# Mutational analysis of a minibinder against the ribonuclease P protein component

The target is the ribonuclease P protein component from Hahellaceae.

Target sequence: MGMNESFPRVARLLAKRDFSTVFEDNHFKRNAPQVLMLCHRPADPDQASGSRLGVIVAKKQVKRAHERNRLKRLAREQFRVLRSELPTADIVMLFRHPAQFCSNAELSEILRKHLLGLQRKYQDVQASLESQ

Starting minibinder: GISNELFDEAYEELEELLAELARKGVPPSEVAEAARRARRILFYLYPPEIFDFSKKEMKEALKELSKDHPELAKVLEKLAEEMEKN

Backbone model:
Amino acid sequence: MGMNESFPRVARLLAKRDFSTVFEDNHFKRNAPQVLMLCHRPADPDQASGSRLGVIVAKKQVKRAHERNRLKRLAREQFRVLRSELPTADIVMLFRHPAQFCSNAELSEILRKHLLGLQRKYQDVQASLESQ
Amino acid sequence: GISNELFDEAYEELEELLAELARKGVPPSEVAEAARRARRILFYLYPPEIFDFSKKEMKEALKELSKDHPELAKVLEKLAEEMEKN
Repeated sequence: MGMNESFPRVARLLAKRDFSTVFEDNHFKRNAPQVLMLCHRPADPDQASGSRLGVIVAKKQVKRAHERNRLKRLAREQFRVLRSELPTADIVMLFRHPAQFCSNAELSEILRKHLLGLQRKYQDVQASLESQ
Repeated sequence: GISNELFDEAYEELEELLAELARKGVPPSEVAEAARRARRILFYLYPPEIFDFSKKEMKEALKELSKDHPELAKVLEKLAEEMEKN
């Protein structure tokens, strides 16, 4: 029972290889001083188990552990809320030094905007296919 | 590793050079491979906790990239020099 009910195992980016793929072969990027988001869409998204999130908060960027945990929690919360509306993609959020100085509300809005950008990128293609 | 500002600048420079390859008619699979090689080196220079790339392997990858894509490699060589100064 190691699964967090708000962030289930199937939604977690876990394998080192999958992180490397997102870093090396990303198809969508959103960058802010606080957080870089990179996204890789699998070649056959219909055979994937939906969107997955990996969160990186390096100690060199954010020294205090409770701040790193806060950032990870906020990312997972925003992802959980939006996951059913996201296209199938592997998503990495890499947090930077300025993120720790944002309030929860400020950071949640940045994260939400990043995720909505991904949604819009692929939602227009999906809507076009469905209207035909 | 390199600063966030240098990383952001380099990432955008690499994206522009990769787009230029595509505009010159380089096949998409070749552009993607060049991107993977360049990004792997970039994320070594930008403090990644995921890659277990050695400094020797990074320098070897950079030399090989320089043979195939010298303009991409030049961006990364400048960053590698900046990292060693700091």

All structures and binding outcomes here are computed predictions, untested by experiment.

## Loop positions and aromatic contacts

Trial 1 makes F51Y in a binder loop, where Phe51 rests against the target's Ser20 and Phe23. The variant ranks higher than the start and becomes the working design. Tyr51 keeps Ser20 and trades Phe23 for contact and a hydrogen bond with target Glu24, while binder Ile50 loses touch with target Ile56. The gain probably comes from the hydroxyl, which gives the ring a donor suited to an acidic neighbour.

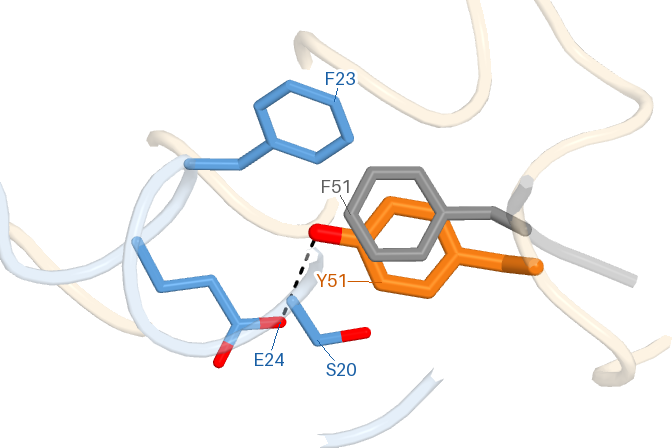
F51Y, with the old side chain in gray, the new one in orange and target Ser20, Phe23 and Glu24 in blue. In every panel, a dashed line is a polar contact in that particular model; the discussion ignores those that don't recur across predictions.

Trial 2 introduces V26M at a binder loop position without lasting target contact. The ranking is essentially unchanged, so Val26 stays. Met26 also fails to engage the target, which may explain the indifference. Elsewhere, binder Pro48 gains contact with target Ile56, and binder Tyr46 loses its hydrogen bond to target Arg96.

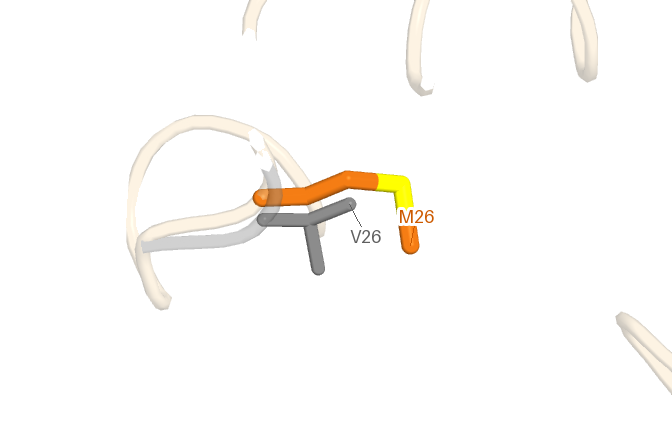
V26M, with no target residue near enough to be drawn.

In trial 3, Y46I replaces a helix 2 tyrosine that lies against target Leu94 and hydrogen-bonds to Arg96. The result is expected to be a much weaker binder and is dropped. It cannot be placed reliably on the target. Isoleucine has neither ring nor hydroxyl, and either loss could be responsible.

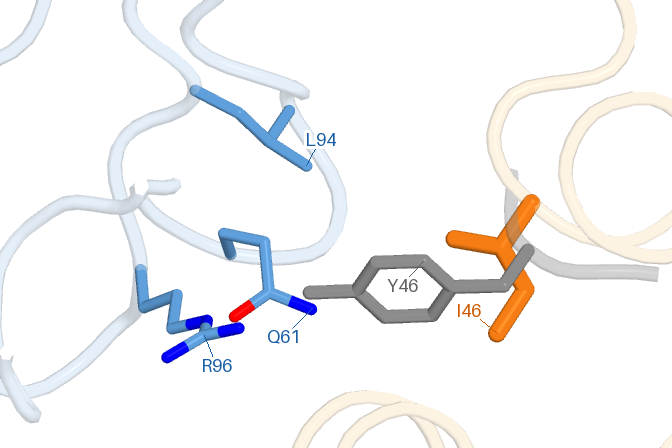
Y46I beside target Gln61, Leu94 and Arg96.

Trial 4 tests F7T in helix 1, where the binder's Phe7 touches target Leu36. This variant ranks far lower, and Phe7 is retained. No dependable binding arrangement emerges. A small, polar threonine probably cannot cover the leucine as the ring does.

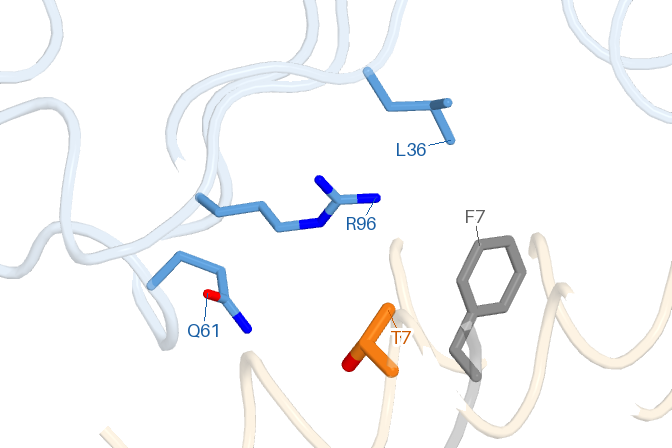
F7T near target Leu36, Gln61 and Arg96.

## The binding faces of helices 1 and 2

Trial 5 applies R36E to a helix 2 arginine that lies along target Glu24 and Asp25. Much weaker binding is predicted, and the mutation is discarded. The binder's placement becomes uncertain, plausibly because the new carboxylate is repelled by these acidic residues.

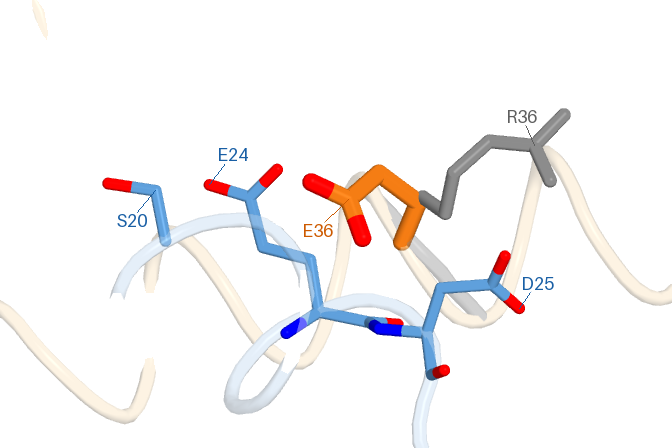
R36E, overlaid on the earlier design's pose, with target Ser20, Glu24 and Asp25.

In trial 6, D8E lengthens a helix 1 aspartate that hydrogen-bonds to target Asn31 and forms a salt bridge with Arg96. The variant ranks far below the working design and is not kept. Glu8 still bonds to Asn31 but pairs with target Lys29 instead of Arg96, and binder Asn4 loses its hydrogen bond to target Gln61. A salt bridge from binder Arg40 to target Glu24 and renewed contact of binder Ile50 with target Ile56 do not compensate. Since the charge is conserved, side-chain length appears to matter here.

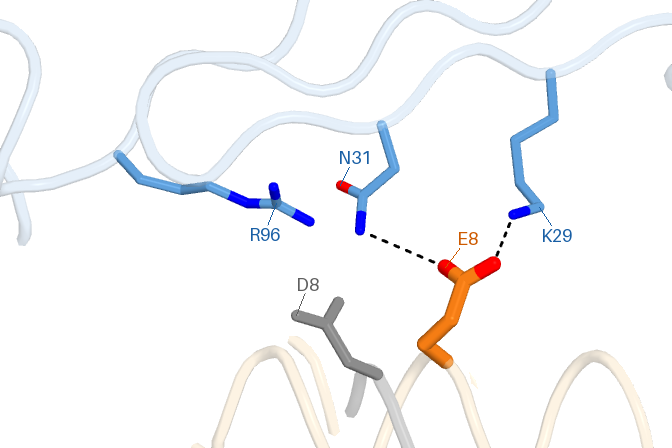
D8E among target Lys29, Asn31 and Arg96.

Trial 7 makes R40H in helix 2, where the arginine leans on target Glu24. The variant is expected to be a weaker binder, so Arg40 remains. His40 touches Glu24 and hydrogen-bonds to it, but binder Phe43 loses contact with target Leu38. A shorter, mostly neutral side chain may complement this acidic site less well, even with a hydrogen bond.

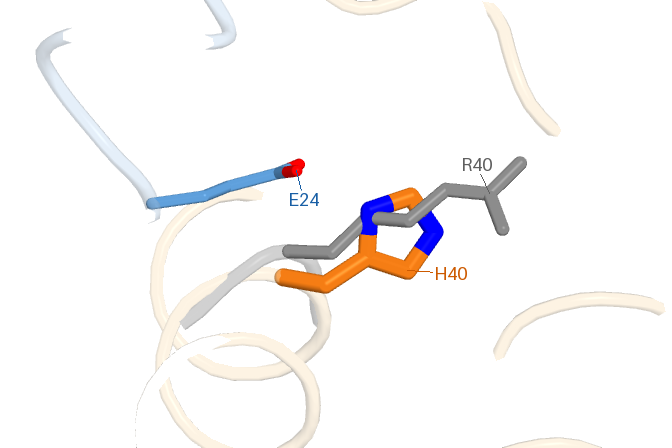
R40H next to target Glu24.

Trial 8, F43Y, adds a hydroxyl to a helix 2 ring that sits against target Phe23 and Leu38. It ranks lower and is set aside. Tyr43 retains only Phe23, and the hydrogen bond from binder Tyr46 to target Arg96 disappears. The same substitution helps at position 51, where it finds a polar partner; here the hydroxyl probably disturbs a nonpolar fit.

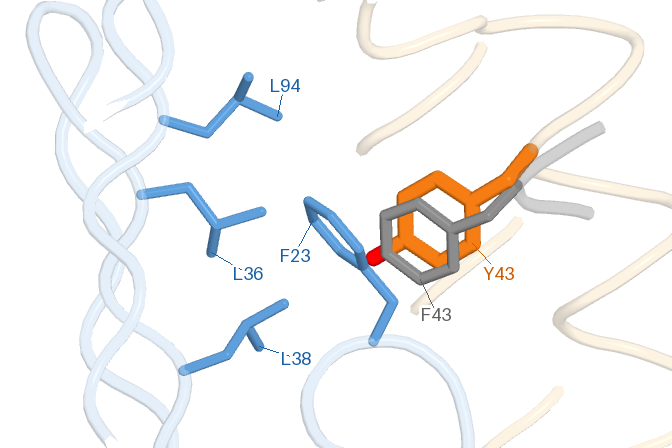
F43Y with target Phe23, Leu36, Leu38 and Leu94.

Trial 9 returns to binder Asp8, the partner of target Asn31 and Arg96, with D8F. The ranking falls steeply, and Asp8 stays. The complex cannot be modelled with confidence. Phenylalanine is bulky and offers neither charge nor side-chain hydrogen bonding. Together with D8E, this suggests that the site needs both the chemistry and the short reach of aspartate.

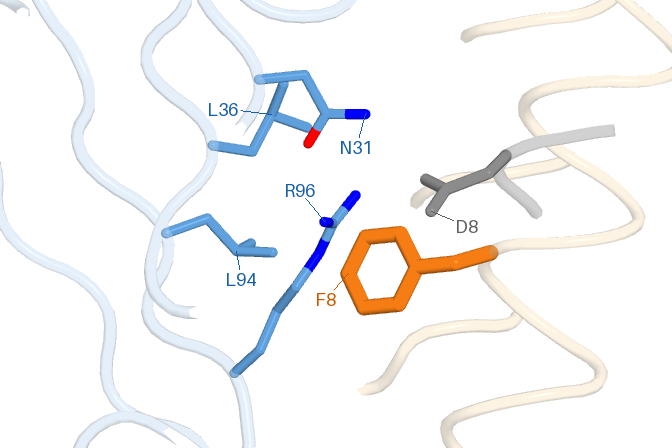
D8F with target Asn31, Leu36, Leu94 and Arg96.

## Charged residues facing target Lys16 and Glu24

In trial 10, D52N neutralizes a binder loop aspartate that forms a salt bridge with target Lys16. Predicted binding is about the same, and the working design keeps Asp52. Asn52 has no persistent partner, while binder Arg40 gains a salt bridge to target Glu24 and binder Pro48 meets target Ile56. Either the Lys16 pairing contributes little or these gains offset its loss.

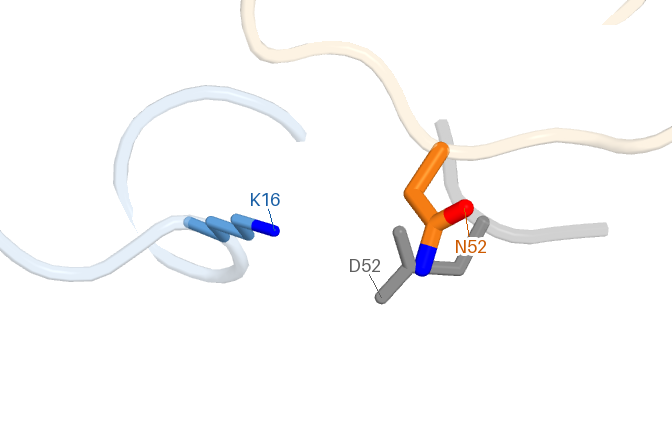
D52N near target Lys16.

Trial 11 uses R40E to reverse the charge of binder Arg40, which contacts target Glu24. Expected to be a far weaker binder, the variant is rejected. It has no well-defined position on the target, and repulsion from Glu24 is a likely cause. The order of arginine, then histidine, then glutamate fits a preference for positive charge.

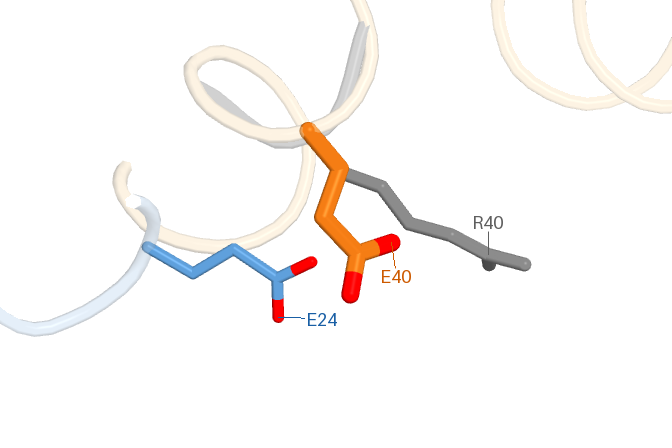
R40E, superimposed on the earlier design's pose, with target Glu24.

Trial 12 introduces R39L in helix 2, where the arginine touches target Glu24 and hydrogen-bonds to its backbone. This design ranks much lower and is not carried forward. Its docking is too uncertain to assign contacts. Leucine's side chain cannot donate that hydrogen bond and carries no positive charge, and either deficit may matter.

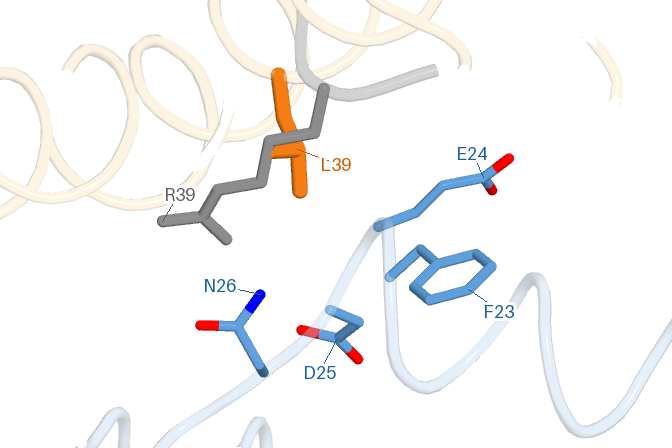
R39L, laid onto the earlier design's pose, with target Phe23, Glu24, Asp25 and Asn26.

## Helix 2 and the loop that follows it

Trial 13 makes P47L at a binder loop proline that has no consistent contact with the target. The variant ranks higher and becomes the working design, now F51Y+P47L. Leu47 reaches target Phe23 and Leu94. It probably extends the nonpolar surface formed by binder Phe43 and Tyr46, although freeing the backbone from proline could also contribute.

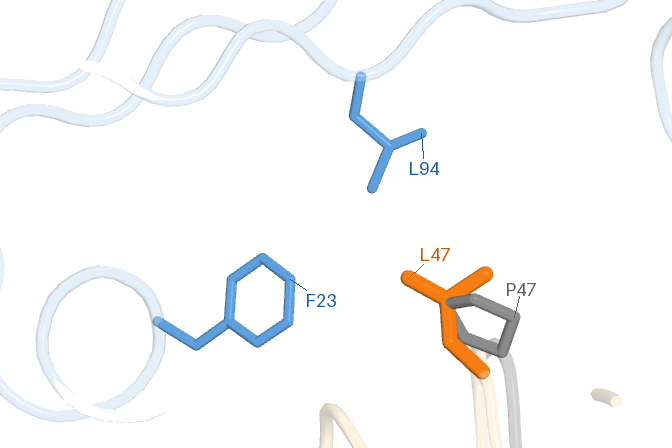
P47L beside target Phe23 and Leu94.

In trial 14, R36K alters the binder arginine lying against target Glu24 and Asp25. The variant is roughly level with the working design, so Arg36 is retained. Lys36 gives up Glu24 but touches Asp25 and forms a salt bridge with it. Set against R36E, this suggests that positive charge matters more than which residue supplies it.

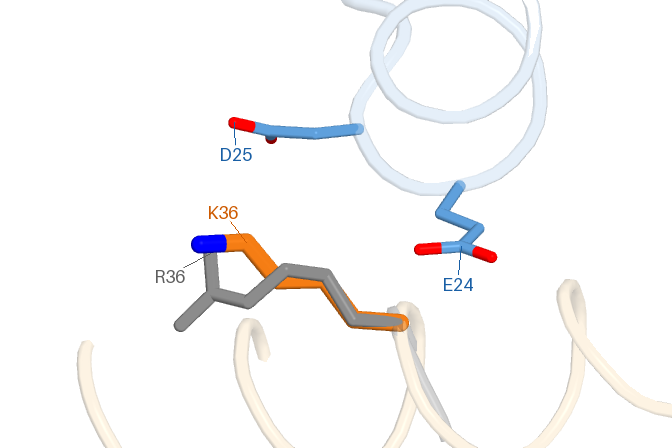
R36K with target Glu24 and Asp25.

Trial 15 tests I50M in the loop, where the binder's Ile50 now touches target Phe23 and Ile56. The variant is expected to be a stronger binder, and the mutation joins the working design. Met50 keeps those partners and adds target Phe19, while the backbone of binder Glu49 gains a hydrogen bond to target Lys16. The longer, more flexible methionine seems to fit this hydrophobic patch better and may let the loop settle against the target.

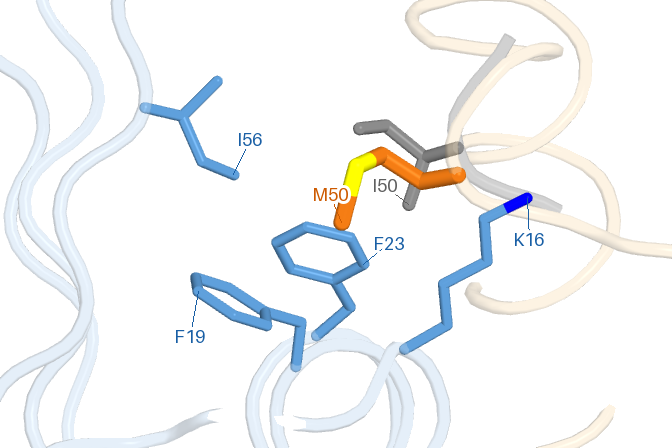
I50M with target Lys16, Phe19, Phe23 and Ile56.

Trial 16, E49D, shortens the binder loop residue whose backbone hydrogen-bonds to target Lys16. The ranking hardly moves, and Glu49 stays. Asp49 makes the same bond, as is reasonable for an interaction that does not use the side chain.

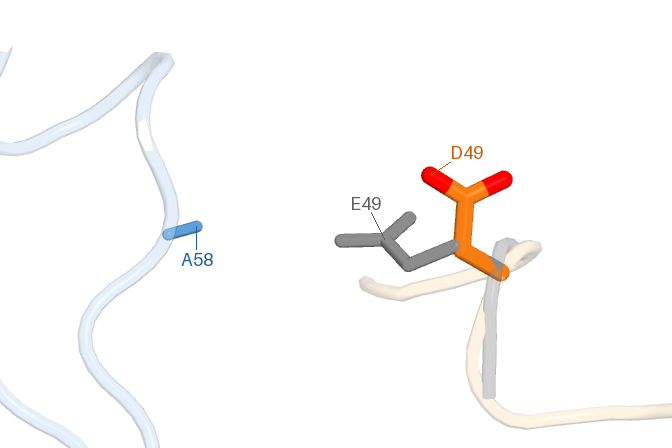
E49D near target Ala58.

## The complete interface

The best design overall is F51Y+P47L+I50M. It ranks far higher than the start, and its interface is predicted with confidence.

Final sequence: GISNELFDEAYEELEELLAELARKGVPPSEVAEAARRARRILFYLYLPEMYDFSKKEMKEALKELSKDHPELAKVLEKLAEEMEKN

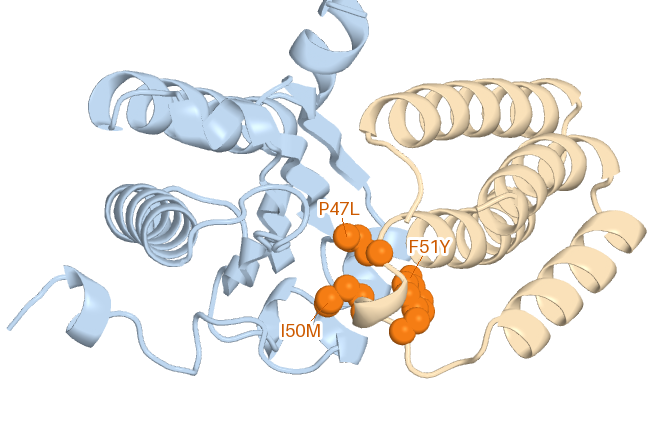
The final complex, with the target in pale blue, the binder in pale orange and the side chains that differ from the start as orange spheres.

The predictions favor a binder that covers the target's nonpolar surface with large hydrophobic side chains. Binder Phe7 covers target Leu36, Phe43 meets Phe23 and Leu38, and Tyr46 lies on Leu94 while bonding to Arg96. The improvements all come from the loop after helix 2. There, Leu47 and Met50 add coverage around target Phe23, and Tyr51, which also touches Phe23 in the final model, offers its hydroxyl to Glu24.

Around this core, the predictions favor complementary charge: a short acid at binder position 8 for target Asn31 and Arg96, arginine or lysine at 36 near Asp25, and arginines at 39 and 40 facing Glu24. Binder positions 26, 49 and 52 tolerate the mutations tried. The changes to avoid are acids at 36 or 40, histidine at 40, leucine at 39, a longer or bulkier residue at 8, a hydroxyl on the ring at 43, and smaller, nonaromatic side chains at 7 or 46.